User: The target is a DUF4219 domain-containing protein from Prunus armeniaca.

Target sequence: MERQYGSSSHPPQFNGENYGEWKARIQAYIWAQGDDVWDLVLEGYAAPTKTERTIEKRKIETKDGVEEKDVVVSEFQIPKPKIEWTAEEKAMSVYNQKGIHAIFVAISSEQFAHIRNCKTSKEVWDNLIIVQGE

Starting nanobody, numbered sequentially along the chain: QVQLQESGGGLVQAGGSLRLSCAASRSIDEFDYINWYRQPPGMQRELVATIFSSGITIYADSVKGRFTISRDRARNTVYLQMNSLKPEDTGVYYCNAELEDEETGERLDYWGQGTQVTVSS

This is the structural model for those sequences.
Amino acid sequence: MERQYGSSSHPPQFNGENYGEWKARIQAYIWAQGDDVWDLVLEGYAAPTKTERTIEKRKIETKDGVEEKDVVVSEFQIPKPKIEWTAEEKAMSVYNQKGIHAIFVAISSEQFAHIRNCKTSKEVWDNLIIVQGE
Amino acid sequence: QVQLQESGGGLVQAGGSLRLSCAASRSIDEFDYINWYRQPPGMQRELVATIFSSGITIYADSVKGRFTISRDRARNTVYLQMNSLKPEDTGVYYCNAELEDEETGERLDYWGQGTQVTVSS
């Protein structure tokens, strides 16, 4: 006997009624996409970064006179270009996309406009109540 | 600005096939995912199929086994192959693509104009 609630092939649609029941079904759908997908809804996705270093050449006295040496003077995090992402980093991005996708395609265009600027599945989930007001 | 152009709709008899195309004005690898939606007469728009940047696909139960979403990166085009068409597949089919704007960090979505599919009994 096949149920129609939250099938594994597409997310349950929000028709504007019974928000709490729908939210429980969409949670079940997202979790069925994988533990990693649901974990990111709870914990939040962060895009990969890499360390950038600022190097200065400084003159340093040695036994044989003055030499120029490279000295690291600062380190900071910058966004990692997608072409440099590892397979794991790409997978984490897909898990975030799946969480976002499940919710965005389950709501109307008018409801989407209220949360369209959320960047992660956690942000979408945490702000989901907004769609009820329309 | 991204533009999406659907084509390939038309009138077909039940049991027939159509292939819809969605041509994008830029690389489709820039999108997080691309969806096909349809809007049956007098009804709300509904999701039909999705292809993610990874190549993973998702289908609505009503079309699974009959429809196939695919892409051609060289032509920046996403396809929806629709086989074994039924009258209930009648509607306007829309292509939709989403991405994160790298400069502002905002999520952006783009819609095509739609292409009519009519399946006669």

All structures and binding effects discussed here are computed rather than measured.

The nanobody's Ser54, in CDR2, only grazes target Val94. What does Ser54Phe do?

Advisor: Predicted binding is much stronger, and this mutant becomes the baseline. Phe54 rests against target Trp85 and Lys90, so the ring probably helps by covering nonpolar surface beyond the serine's reach.

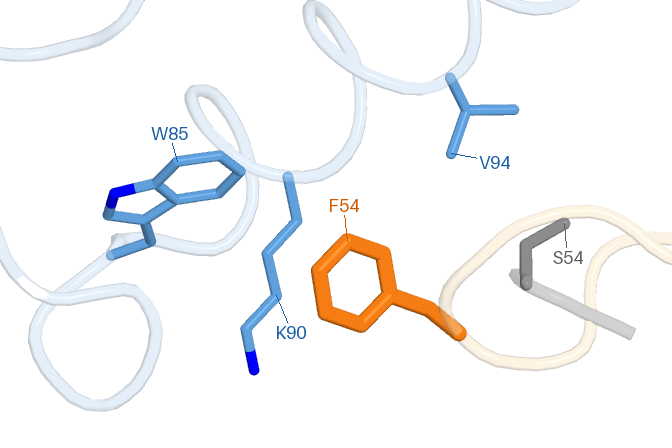
Ser54Phe near target Trp85, Lys90 and Val94, with the old side chain gray, the new one orange and target residues blue. Only one of the repeated predictions is pictured each time, with dashes for its possible hydrogen bonds; a bond that most other predictions lack is treated as absent in the text.

User: What about Phe52Trp/Phe54Glu/Tyr59Thr/Glu106Leu? Phe52 lies against target Val94, Gln97, Lys98 and His101. Phe54 meets Trp85 and Lys90, Tyr59 brushes Ser9, and Glu106 contacts Arg116.

Advisor: Computed binding goes down sharply, with no reliable placement of the nanobody. Disturbing both CDR2 phenylalanines may be costly, but the four effects cannot be separated.

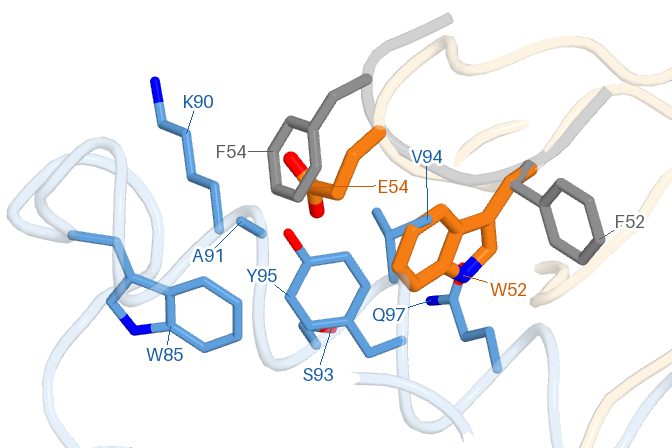
Phe52Trp/Phe54Glu laid onto the baseline pose, near target Trp85, Lys90, Val94 and Gln97.

User: Asp29Ser/Phe52Leu/Phe54Ala/Asp109Ser also changes those two rings. Asp29 has no lasting target contact, and Asp109 skims target Phe112.

Advisor: This is predicted to weaken binding greatly, and no dependable complex emerges. Smaller side chains could leave gaps at the interface, though no single substitution can be blamed.

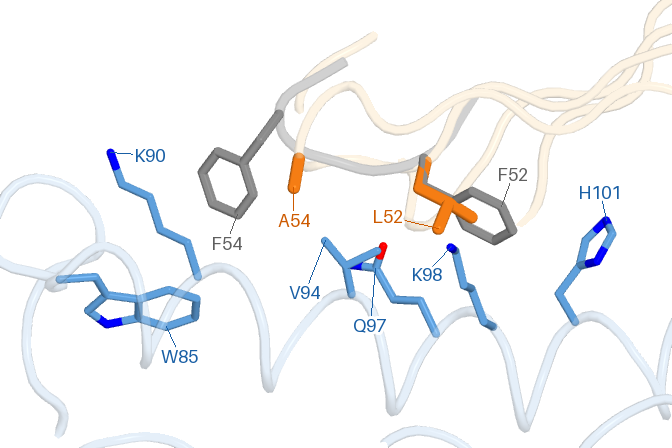
Phe52Leu/Phe54Ala laid onto the baseline pose, near target Trp85, Val94, Lys98 and His101.

User: And Phe52Gln alone, at the position facing target Val94, Gln97, Lys98 and His101?

Advisor: It is computed to be highly unfavorable, leaving the binding geometry uncertain. A flexible polar amide is probably a poor substitute for a flat ring lying along this target helix.

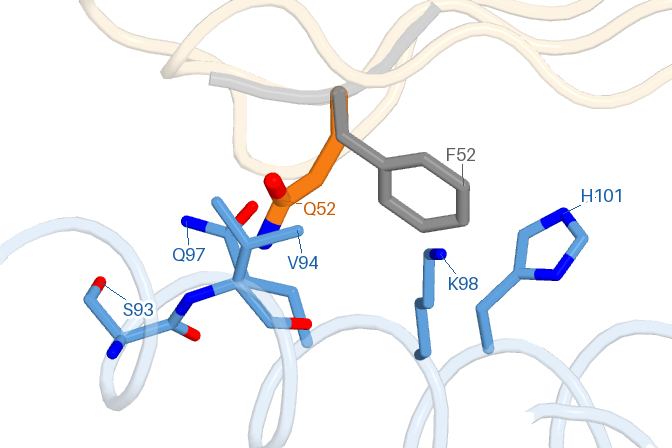
Phe52Gln laid onto the baseline pose, near target Val94, Gln97, Lys98 and His101.

User: How does Thr50Tyr/Tyr59His/Glu98Tyr/Gly105Ile fare? Thr50 hydrogen-bonds to target His101, Tyr59 brushes Ser9, Glu98 touches Phe104, and Gly105 has a backbone hydrogen bond to Lys119.

Advisor: Predicted binding is far weaker, without a trustworthy pose. Three positions gain bulk, so crowding is plausible, but the cause is not isolated.

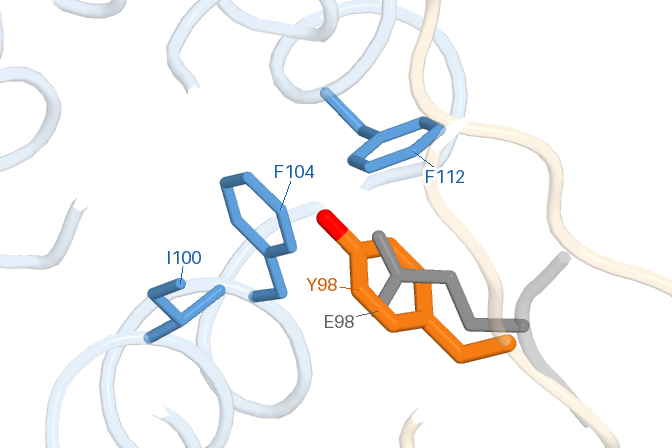
Glu98Tyr laid onto the baseline pose, near target Ile100, Phe104 and Phe112.

User: Ile56 in CDR2 sits against target Val94. What happens with Ile56Asp?

Advisor: Computed binding goes up, making this the baseline. Asp56 keeps the Val94 contact and adds a salt bridge to target Lys98, which likely explains the gain.

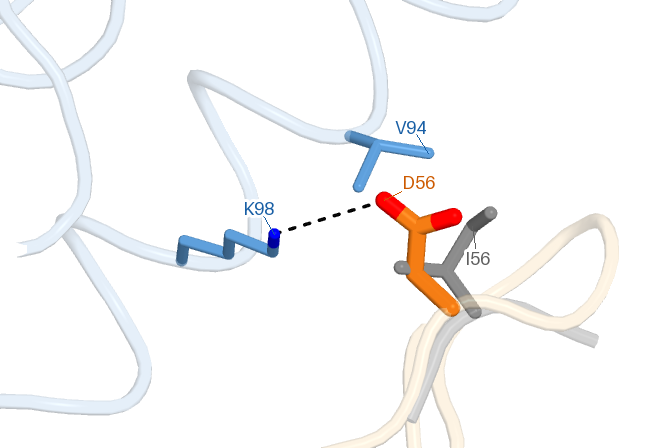
Ile56Asp beside target Val94 and Lys98.

User: Arg107 in CDR3 leans on target Phe104 and shares a backbone hydrogen bond with target Arg116. What about Arg107Asp?

Advisor: It is expected to reduce affinity severely, and the nanobody finds no convincing position. A short, negatively charged side chain may fit poorly beside this aromatic surface.

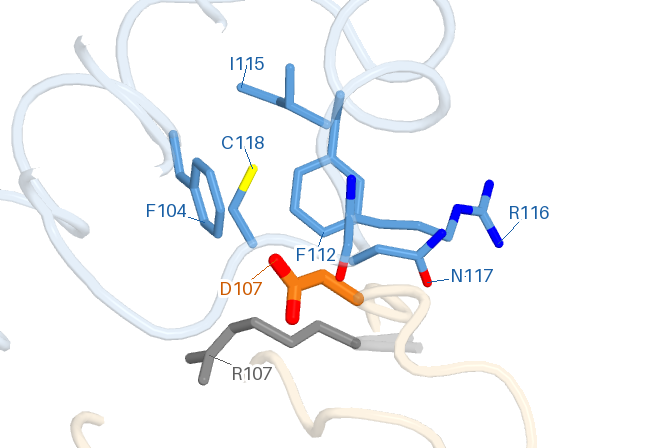
Arg107Asp laid onto the baseline pose, near target Phe104, Phe112 and Arg116.

User: Tyr33 in CDR1 rests on target His101. What is the effect of Tyr33Glu?

Advisor: Computed binding drops steeply, and the arrangement of the complex becomes unclear. Losing the ring and putting a charge in a partly buried site could both contribute.

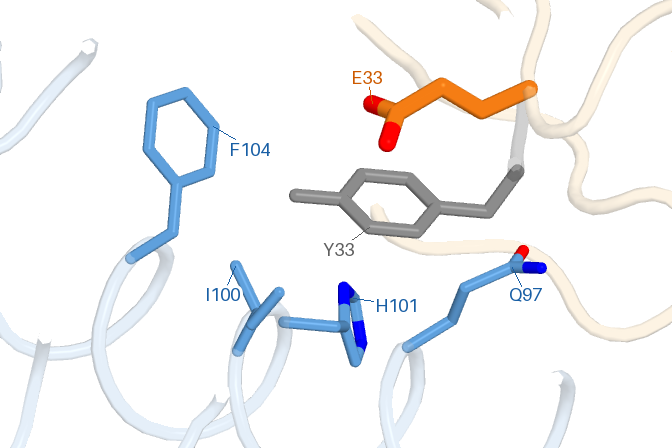
Tyr33Glu near target Gln97, Ile100, His101 and Phe104.

User: And Tyr33Asn, with a neutral side chain facing that histidine?

Advisor: Predicted binding is weaker, though less drastically. Asn33 still touches target His101, but the nanobody shifts, losing contacts that include Arg107 with target Phe104 and the salt bridge from Glu106 to target Arg116. The tyrosine's bulk seems to help seat the whole interface.

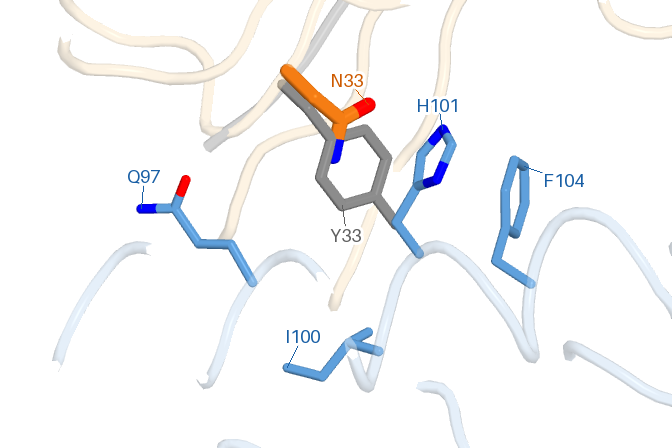
Tyr33Asn near target Gln97, Ile100, His101 and Phe104.

User: Nearby Asn35 hydrogen-bonds to target His101. What does Asn35Arg do?

Advisor: It is predicted to weaken binding substantially. The nanobody moves, Arg35 bonds to target Gln97 instead, and Asp32 pairs with target Lys82. Meanwhile, Tyr33 loses its contact with His101 and Thr50 its hydrogen bond. Arginine is probably too long for this cluster.

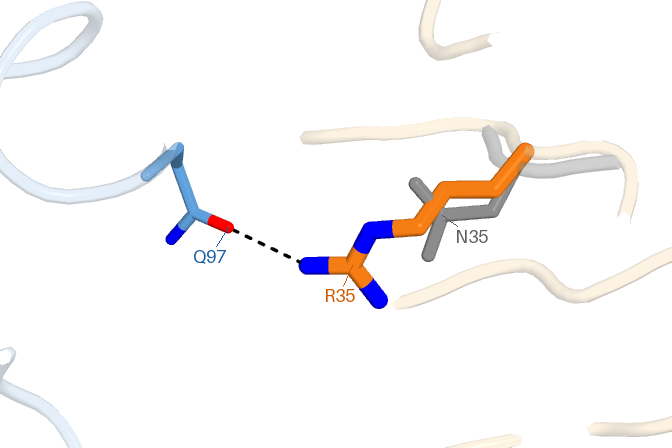
Asn35Arg near target Gln97, with the previous binder laid onto the new pose.

User: What about Arg107Lys, at the position contacting target Phe104 and the Arg116 backbone?

Advisor: Computed binding is essentially unchanged, so the baseline keeps arginine. Lys107 retains the backbone bond but loses the Phe104 contact. Given the aspartate result, length or positive charge may matter more than that contact.

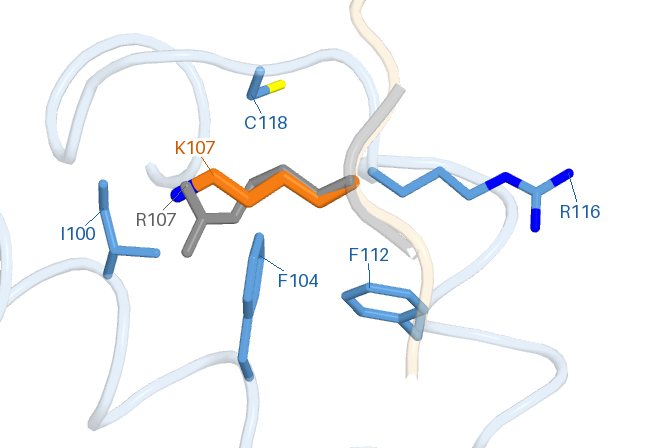
Arg107Lys near target Phe104, Phe112 and Arg116.

User: Glu106 forms a salt bridge with target Arg116. How does Glu106Asp compare?

Advisor: Predicted binding is about the same, and Glu106 stays. The shorter acid still makes the salt bridge, suggesting that either length can reach.

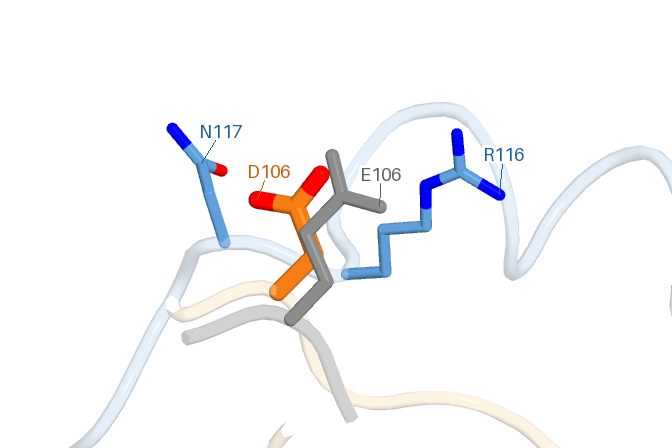
Glu106Asp beside target Arg116 and Asn117.

User: Consider Tyr33Phe/Phe52Asp/Asp56Ile/Arg107Ser. Tyr33 and Phe52 both touch target His101, Asp56 pairs with Lys98, and Arg107 meets Phe104 and Arg116.

Advisor: The combination is computed to be very unfavorable and yields no credible pose. It removes the ring at 52 and reverses a helpful substitution at 56, both plausible costs. It cannot show whether Phe33 alone is tolerated.

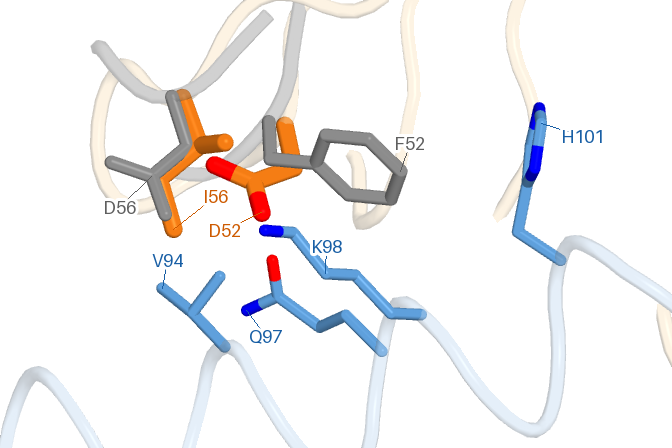
Asp56Ile/Phe52Asp laid onto the baseline pose, near target Val94, Gln97, Lys98 and His101.

User: The backbone of Tyr59 hydrogen-bonds to target Ser9. What happens with Tyr59Leu?

Advisor: Computed binding holds steady, and the tyrosine is kept. Leu59 makes the same bond, as expected for an interaction that uses the main chain.

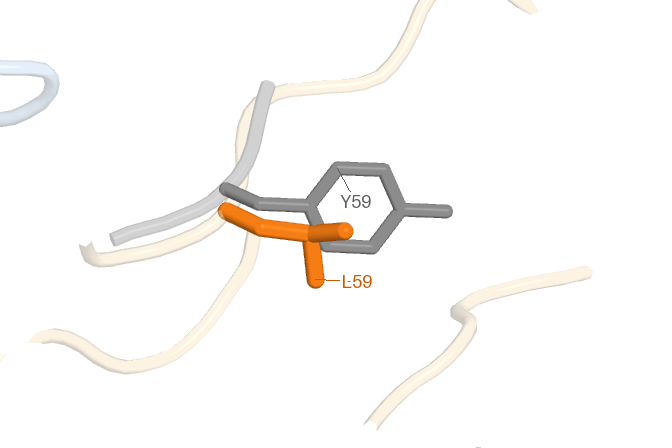
Tyr59Leu, with no target residue close enough to be drawn.

User: Gly105 has a backbone bond to target Lys119. What about Gly105Asn?

Advisor: It is expected to leave affinity much as it is, and is not carried forward. Asn105 only brushes target Asn117 and Lys119, so the glycine's bond appears dispensable.

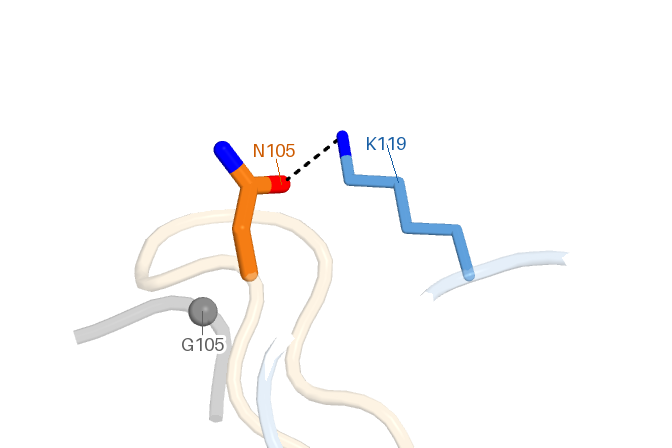
Gly105Asn beside target Lys119.

User: Ser53 hydrogen-bonds to target Gln97 through both backbone and side chain. What does Ser53Leu do?

Advisor: It is computed to be roughly neutral, so Ser53 remains. Leu53 gives up those bonds and settles against target Lys82, while Phe54 gains a contact with target Val94 and Asp109 with Phe112. The added packing may offset the loss.

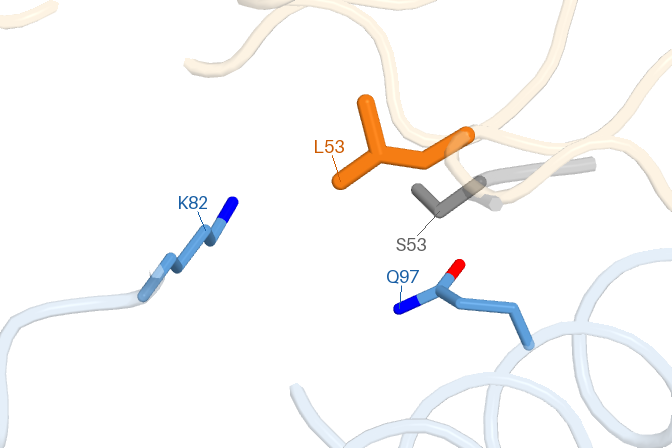
Ser53Leu near target Lys82 and Gln97.

User: How about Asp32Phe/Phe54Ser/Gly105Tyr/Asp109Thr? Asp32 contacts target Gln97, Phe54 covers Trp85 and Lys90, Gly105 bonds to Lys119, and Asp109 grazes Ser109 and Phe112.

Advisor: Predicted binding is stronger, and this mutant becomes the baseline. Phe32 lies on target Gln97, Ser54 touches Val94, and Thr109 skims Phe112 and Arg116. Tyr105 keeps the backbone bond and reaches target Pro79. Elsewhere, Ile58 and Tyr59 engage target His10 and Leu47 meets Val105, while Phe52 and Ser53 lose Gln97.

The new rings may compensate for the one removed, but none of the four substitutions can take individual credit. Phe54, helpful earlier, is not required in this combination.

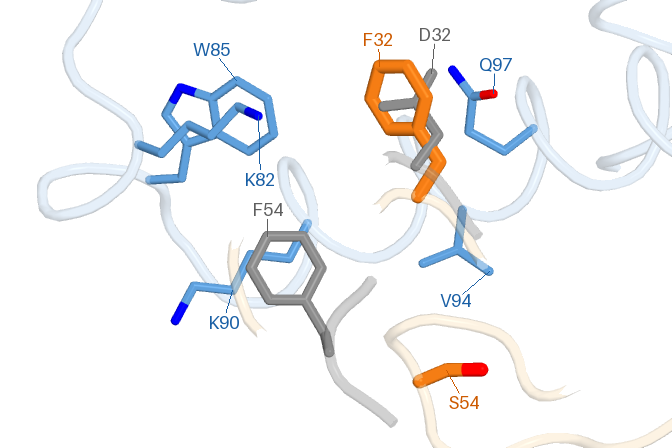
Phe54Ser/Asp32Phe near target Lys82, Trp85, Lys90, Val94 and Gln97.

User: Phe52 now rests on target Lys98 and His101. What does Phe52Asn do?

Advisor: Computed binding goes down a long way, and no well-defined complex is predicted. As with glutamine, an amide apparently cannot replace the ring's broad surface.

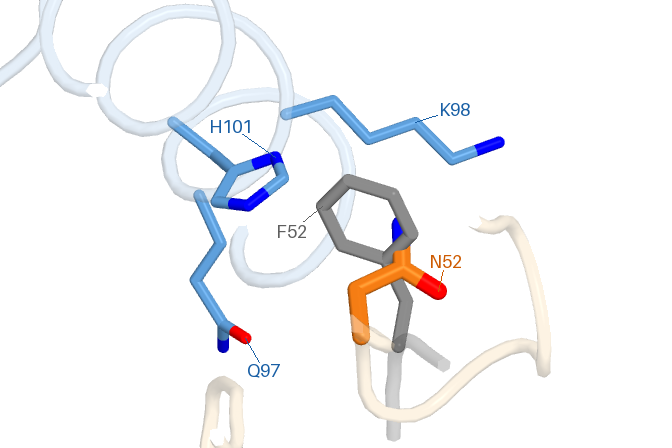
Phe52Asn laid onto the baseline pose, near target Gln97, Lys98 and His101.

User: Which design is best overall, and what does this target want from a binder?

Advisor: The best carries Asp32Phe/Ile56Asp/Gly105Tyr/Asp109Thr, with position 54 back to serine. Its predicted binding is far stronger than the starting nanobody's, and its interface is modelled with confidence.

Its sequence is: QVQLQESGGGLVQAGGSLRLSCAASRSIDEFFYINWYRQPPGMQRELVATIFSSGDTIYADSVKGRFTISRDRARNTVYLQMNSLKPEDTGVYYCNAELEDEETYERLTYWGQGTQVTVSS

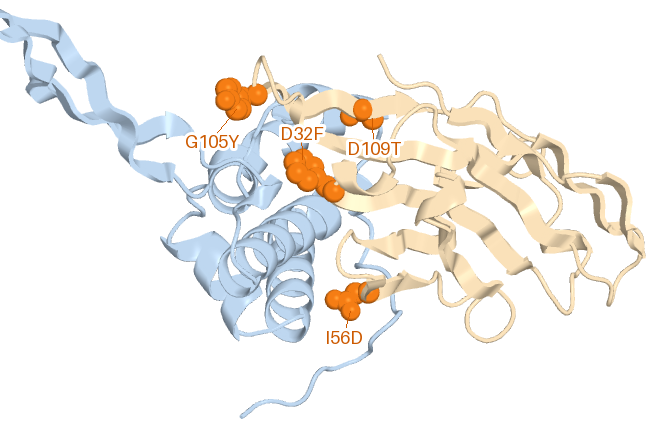
The final complex, with the target pale blue, the binder pale orange and side chains that differ from the start as orange spheres.

The predictions favor a binder built around the target helix bearing Gln97, Lys98 and His101. Aromatic Tyr33 and Phe52 pack against the histidine, while compact, polar Asn35 and Thr50 hydrogen-bond to it. An acid at binder position 56 complements target Lys98, and a long, positive side chain suits position 107, near target Ile100 and Phe104.

The edges are more forgiving, with tolerated substitutions at binder positions 53, 59, 105 and 106. Phenylalanine at 54 helps in one setting, while rings at 32 and 105 are supported only as part of a combination. The predictions argue against trading the ring at 52 for an amide, the ring at 33 for a smaller polar or acidic group, Asn35 for arginine, or Arg107 for aspartate.